Student: The target is a lasso peptide biosynthesis B2 protein from Sphaerotilaceae: MRQGLIARGAAPSSASTVLPEAAQTLNAEPLVGTAPVGASRILRFLRSYASATARLRLCSLLSISNCVAARRVRAVTTCRVNHLPLGGAVAAYLRLRPLMFTAHDRCLQDSLTLLEFLAAERWYPNWVIGVATQPFRAHAWVQTGDLVLSDLHENVRRYTPILVA

The starting design is an 85-residue minibinder: MYSSYDIKFETIDGKKYVILSFYDENGEVVAVPAMEYSKDSLQFSELLAELMLKKTSEMVNKEEFYKELSEEGKVFKKYVKKLKR

Structure prediction before any mutation:
């Protein structure tokens, strides 16, 4: 049993943490070579990449985070959330990512493209932005419960979350 | 505590940095988070400025974050003295 409370949504309390501490990493790598990637998933990936790119060019991160949060709330309140395991979809994303991200650490592009890709198949994990010191750095990742998608929980635990969408 | 900010670019030892400076109501520098320049670090800097100066409920772990920024400020104390205006 994890210490701390499972998140109960975006609580406004100044003393509450709404997302549990990262404790697990999704191990999608064994599935990447066998992940089903048909024409529809390729199209979804390309649309997700284009959408994330456009949002990053045209919108503030706070505005993007508000849209991401509102989309998740709407999906939950209308009972339109996929409850099946998401590992296959993340593996498909990882198989497709090299088409566009051939050589860089672009955590904003990666996290937002993954969010858009998963939303197209009705999964709505949290988008998290965190900061660390010595040296000062910021990072963005995707997490559902204590499970980190496409990053390592050991890495993201080095950051203090400041925004959870 | 924080009443204003600016974002500047500086080249230090051949590398470009995004310098985000926070000021109190007296115009004194209280925190200077700085990251090597990228599109991500500029966008992160803009987010930090917006979160710190807007009274928004979206920010989490405010107390922890203020503590972390205060520790950065201690490291920059010598640098801040050189920038005293």
């Amino acid at each position: 049993m994890r210490q701390g409370l499972i998140a109960r949504g975006a609580a406004p309390s100044s003393a509450s943490t709404v997302l549990p501490e990262a404790a697990q990493t999704l191990n999608a790598e064994p599935l990447v070579g066998t992940a089903p990637v048909g024409a529809s998933r390729i199209l979804r990936f390309l649309r997700s990449y284009a959408s994330a790119t456009a949002r990053l060019r045209l919108c503030s991160l706070l505005s993007i985070s508000n849209c991401v949060a509102a989309r998740r709330v709407r999906a939950v309140t209308t009972c339109r959330v996929n409850h099946l395991p998401l590992g296959g979809a993340v593996a498909a994303y990882l198989r497709l990512r090299p088409l566009m991200f051939t050589a860089h650490d672009r955590c904003l592009q990666d996290s937002l493209t993954l969010l858009e890709f998963l939303a197209a198949e009705r999964w709505y994990p949290n988008w998290v932005i965190g900061v660390a010191t010595q040296p000062f750095r910021a990072h963005a990742w995707v997490q559902t419960g204590d499970l980190v998608l496409s990053d390592l929980h050991e890495n993201v635990r080095r950051y203090t979350p400041i925004l959870v969408a | 505590m924080y009443s204003s900010y600016d974002i500047k670019f500086e080249t230090i030892d051949g590398k470009k940095y995004v310098i985000l400076s926070f000021y109190d109501e007296n115009g004194e520098v209280v925190a200077v988070p700085a990251m090597e320049y990228s599109k991500d670090s500029l966008q992160f800097s803009e987010l930090l400025a917006e979160l710190m100066l807007k009274k928004t409920s979206e920010m989490v772990n405010k107390e922890e974050f203020y503590k972390e920024l205060s520790e950065e400020g201690k490291v920059f104390k010598k640098y801040v003295k050189k920038l005293k205006r």

How does it sit?

Tutor: All structures and binding effects here are computed, not measured. The binder's first helix lays F44 and L47 on a largely hydrophobic target patch around L61 and I129. A loop pairs with the target strand containing I162, and the second helix reaches target F136. Substitutions always refer to the binder, and the residues they touch belong to the target.

Student: F44 nestles among L61, C107, I129 and A140, L47 touches L62, and N61 hydrogen-bonds to P161's backbone. After F44Y+L47F+N61E, is binding more or less avid?

Tutor: Far less avid, the prediction says. Y44 bonds to A140's backbone but leaves L61 and C107, F47 adds I162, and E61 loses P161. The pose shifts, perhaps because the larger side chains crowd the patch.

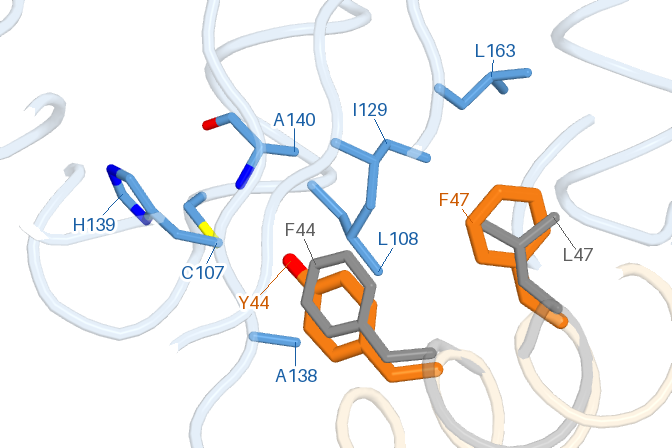
F44Y and L47F near target L108, I129 and A140, with old side chains gray, new ones orange and target residues blue. Throughout, dashed lines are the polar contacts of just the one model drawn; the text goes by what most predictions agree on, which may be fewer bonds.

Student: L47 also touches I129 and L163, and N61 rests on T160. Assume L47I+N61D were introduced. Is binding predicted to drop?

Tutor: Yes, it is predicted to drop. I47 keeps only L61 and L62, and D61 makes no stable contact. Aspartate lacks asparagine's hydrogen-bond donor, which may explain the lost P161 bond.

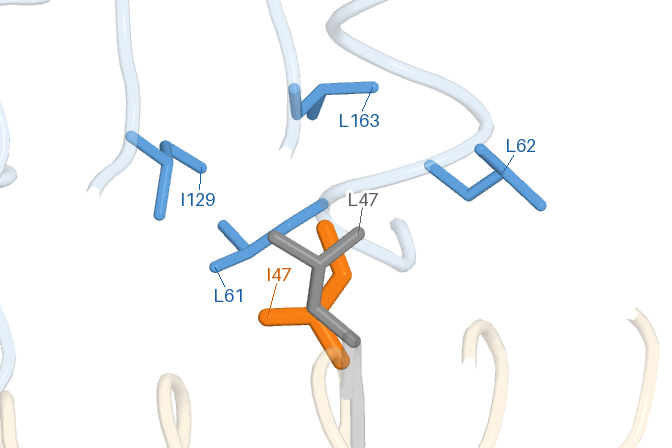
L47I with target L61, L62, I129 and L163.

Student: D40 bonds to C107's backbone, and L51 touches I162. True or false: D40E+L51I strengthens binding.

Tutor: False; predicted binding is essentially unchanged. E40 bonds to the backbones of C107 and L108, and I51 keeps I162. Both seem to preserve the relevant chemistry, although the pose shifts.

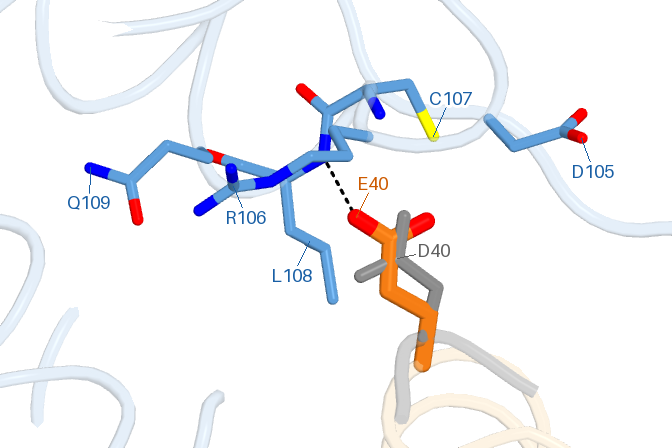
D40E beside target R106, C107 and L108.

Student: L47 sits in the hydrophobic patch, while E58 only grazes N66 and E68 brushes T133. What would you expect from L47I+E58Q+E68S?

Tutor: Probably no change in predicted binding. Q58 bonds to S65 and pairs backbones with V164, I47 loses L62 and L163, and S68 stays peripheral. Gains and losses may cancel.

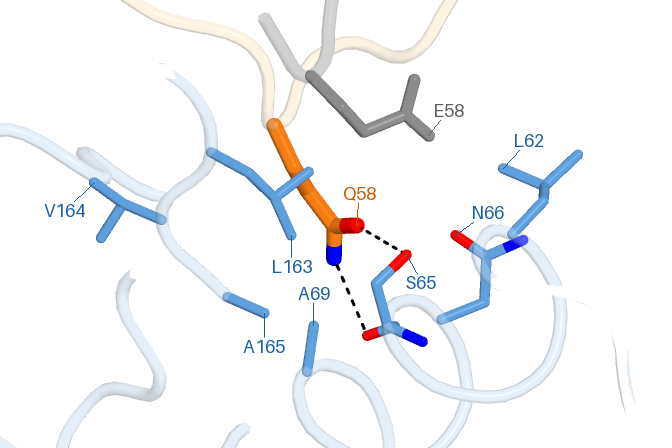
E58Q near target S65, L163 and V164.

Student: D40 and E72 bond to the backbones of C107 and F136 respectively, and M59 touches I162. How does D40H+M59L+E72R affect recognition?

Tutor: Modelled recognition suffers badly. All three positions still touch the target, but both hydrogen bonds vanish. Acidic side chains may suit those backbone sites better.

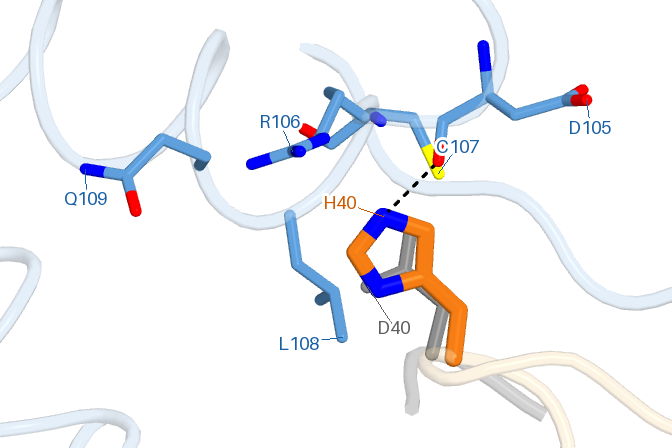
D40H beside target R106, C107 and L108.

Student: T56 has no stable contact, and E58 skims L62 and N66. Good or bad for binding: T56S+E58N?

Tutor: Good, by prediction, and this variant replaces the starting design as the baseline. N58 bonds to S65 and N66 and pairs backbones with V164, while S56 hardly reaches the target. A short, neutral amide plausibly fits this polar spot, though neither substitution appears alone.

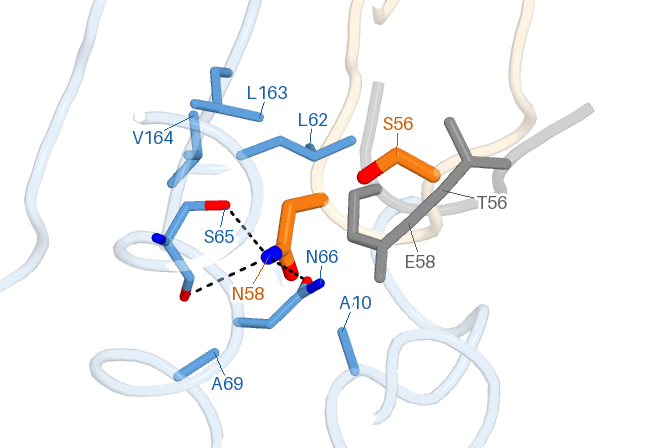
E58N and T56S near target S65, N66 and V164.

Student: L48 rests on F136, and S57 on A10. After L48F+S57E, is binding more or less avid?

Tutor: Less avid, the modelling suggests. F48 adds V131, but E57 loses A10, the pose shifts, and binder N58 loses its bond to S65's backbone. The bulkier ring may displace its helix.

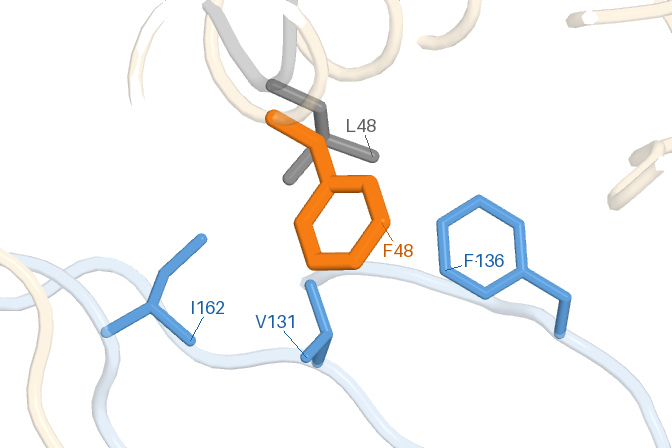
L48F with target V131, F136 and I162.

Student: S57 touches A10, and M59 now only grazes I162. With S57V+M59I, is binding predicted to drop?

Tutor: No, it is predicted to stay level. V57 meets L62 and I59 meets I162, but binder N58 loses its bonds to S65 and N66. Added packing possibly offsets that loss.

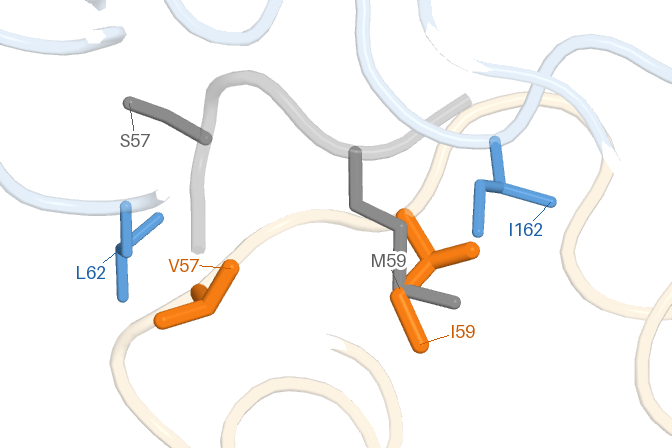
S57V and M59I near target L62 and I162, with the old binder laid onto the new pose.

Student: Neither S45 nor V75 has a lasting contact. True or false: S45M+V75R strengthens binding.

Tutor: False; computed binding is about the same. R75 reaches Q134, apparently to little effect, and M45 finds no partner.

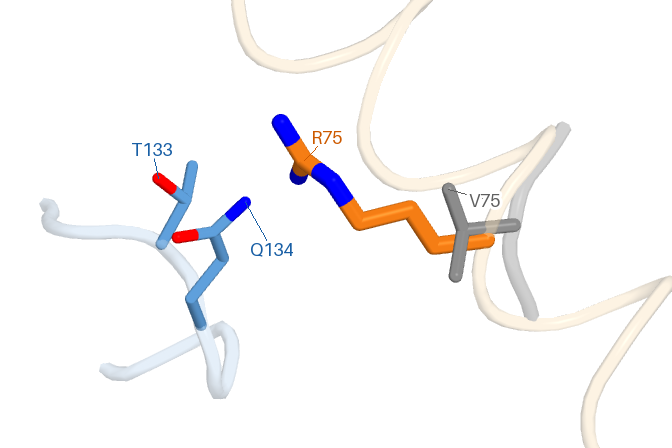
V75R near target T133 and Q134.

Student: N61 holds T160 and P161, and L69 leans on F136. What would you expect N61S+L69F to do to binding?

Tutor: I would expect it to weaken greatly. F69 keeps F136, but S61 loses both partners. Serine may be too short to reach them.

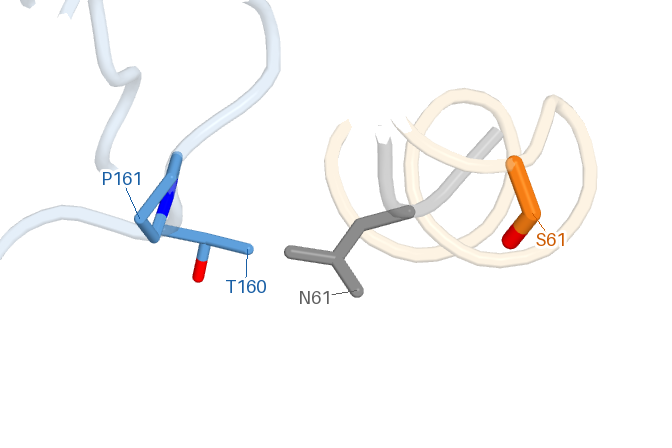
N61S beside target T160 and P161.

Student: Q43 bonds to L56's backbone, and L69 touches F136. Could you help me understand how Q43L+L69R affects recognition?

Tutor: Predicted recognition suffers. L43 lies against L56, L61 and L108 without the hydrogen bond, and R69 leaves F136. Either loss could be responsible.

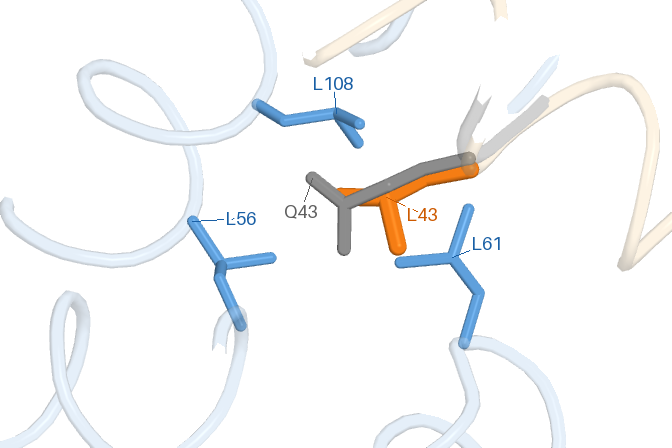
Q43L with target L56, L61 and L108.

Student: M35 touches F136 and R137, while N58 and V60 pair with V164 and I162. Good or bad: M35Q+N58Q+V60I?

Tutor: Very bad for predicted binding. The binder adopts a different pose in which none of the three has a stable contact. Glutamine fits at position 58 in an earlier variant, so the cause is unclear.

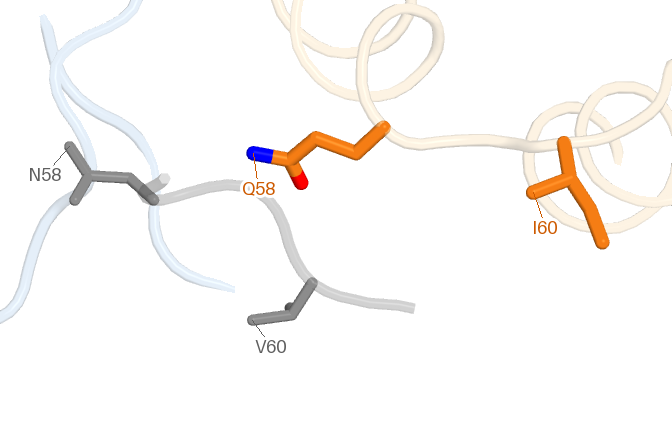
N58Q and V60I, with the old binder laid onto the new pose and no target residue close enough to draw.

Student: A34 brushes F136, and E50 rests on L62. After A34P+E50M, is binding more or less avid?

Tutor: Far less avid, by prediction, and no reliable pose emerges. Proline lacks a backbone NH and might disrupt the binder's strand, but there are no contacts to interpret.

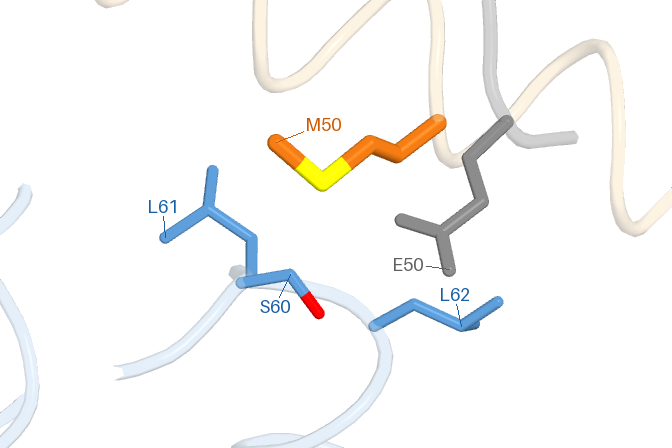
E50M near target S60, L61 and L62, with the variant laid onto the earlier design's pose.

Student: E68 touches T133 and bonds to T160, while V75 and K84 lack stable contacts. Assume E68I+V75R+K84R were introduced. Is binding predicted to drop?

Tutor: No, it is predicted to rise, and this becomes the baseline. I68 settles against V131, T133, F136 and T160, R75 meets Q134, and R84 stays free. Since the earlier variant containing V75R is level, the likeliest contributor is isoleucine covering this fairly nonpolar surface, though no variant isolates it.

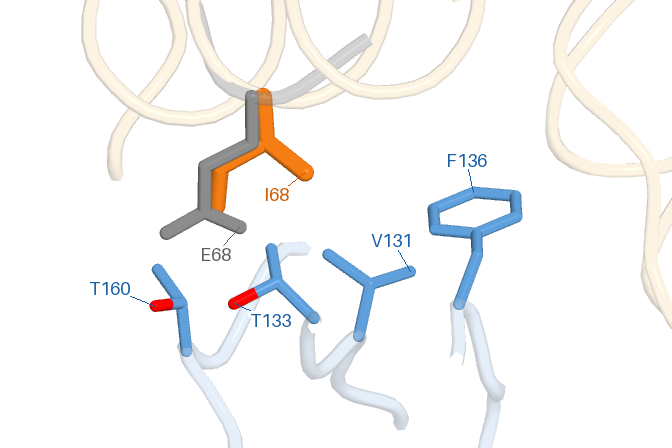
E68I among target V131, T133, F136 and T160.

Student: S41 and S45 have no lasting contacts. True or false: S41A+S45M strengthens binding.

Tutor: False; modelled binding is essentially unchanged. A41 stays free and M45 reaches F136, which is perhaps already well covered.

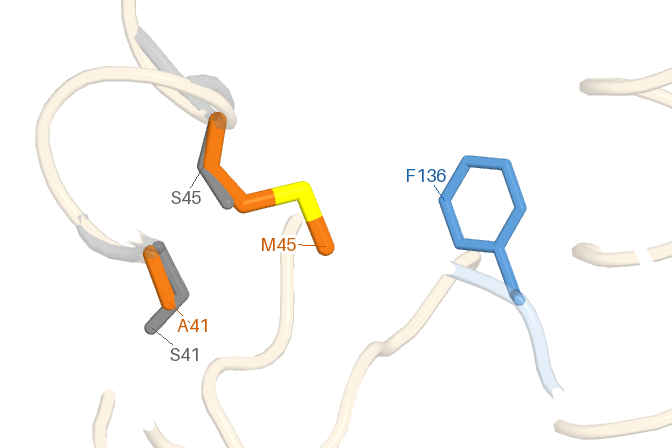
S45M and S41A with target F136.

Student: A34 grazes F136, N58 bonds to S65 and N66, and F65 rests on I162. What would you expect from A34L+N58M+F65E?

Tutor: Much weaker predicted binding. L34 remains marginal, M58 keeps the V164 pairing but loses the bonds to S65 and N66, and E65 puts a charge against hydrophobic I162. Those last two changes are both plausible costs.

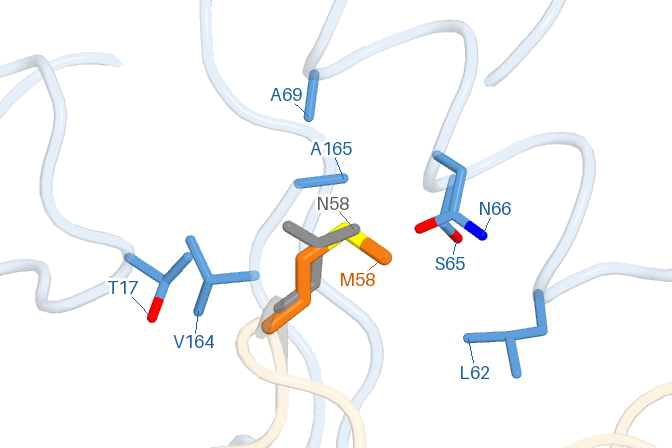
N58M near target S65, N66, A69 and V164.

Student: Which design comes out best overall?

Tutor: The one carrying T56S+E58N+E68I+V75R+K84R, which has a confidently modelled interface and is predicted to bind better than the start: MYSSYDIKFETIDGKKYVILSFYDENGEVVAVPAMEYSKDSLQFSELLAELMLKKSSNMVNKEEFYKILSEEGKRFKKYVKKLRR

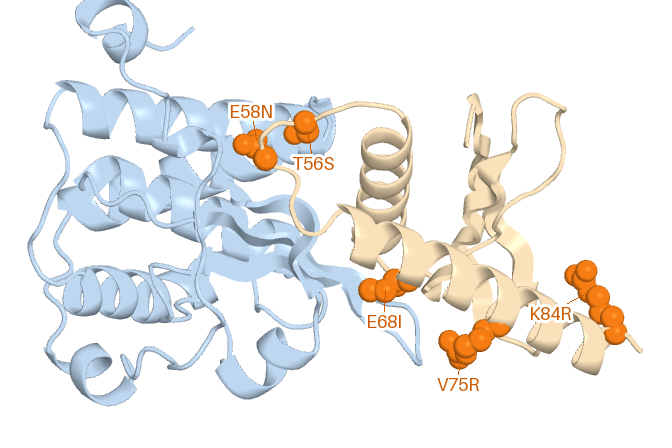
The final complex, with the target pale blue, the binder pale orange and side chains that differ from the start as orange spheres.

Student: So what does this target want from a binder?

Tutor: The predictions favor hydrophobic packing framed by hydrogen bonds. Binder F44 and L47 cover the patch around target L61 and I129. Binder L51, V60 and F65 meet target I162, while binder M35, L48, I68 and L69 surround target F136.

On the polar side, they favor an acid at binder position 40, glutamine at 43, and asparagines at 58 and 61, flanking the backbone pairing with the target's strand. They disfavor variants that replace N61, put aromatic rings at 47 or 48, charge 65 or 69, or place proline at 34. Those substitutions all come with others, so each warning is an inference.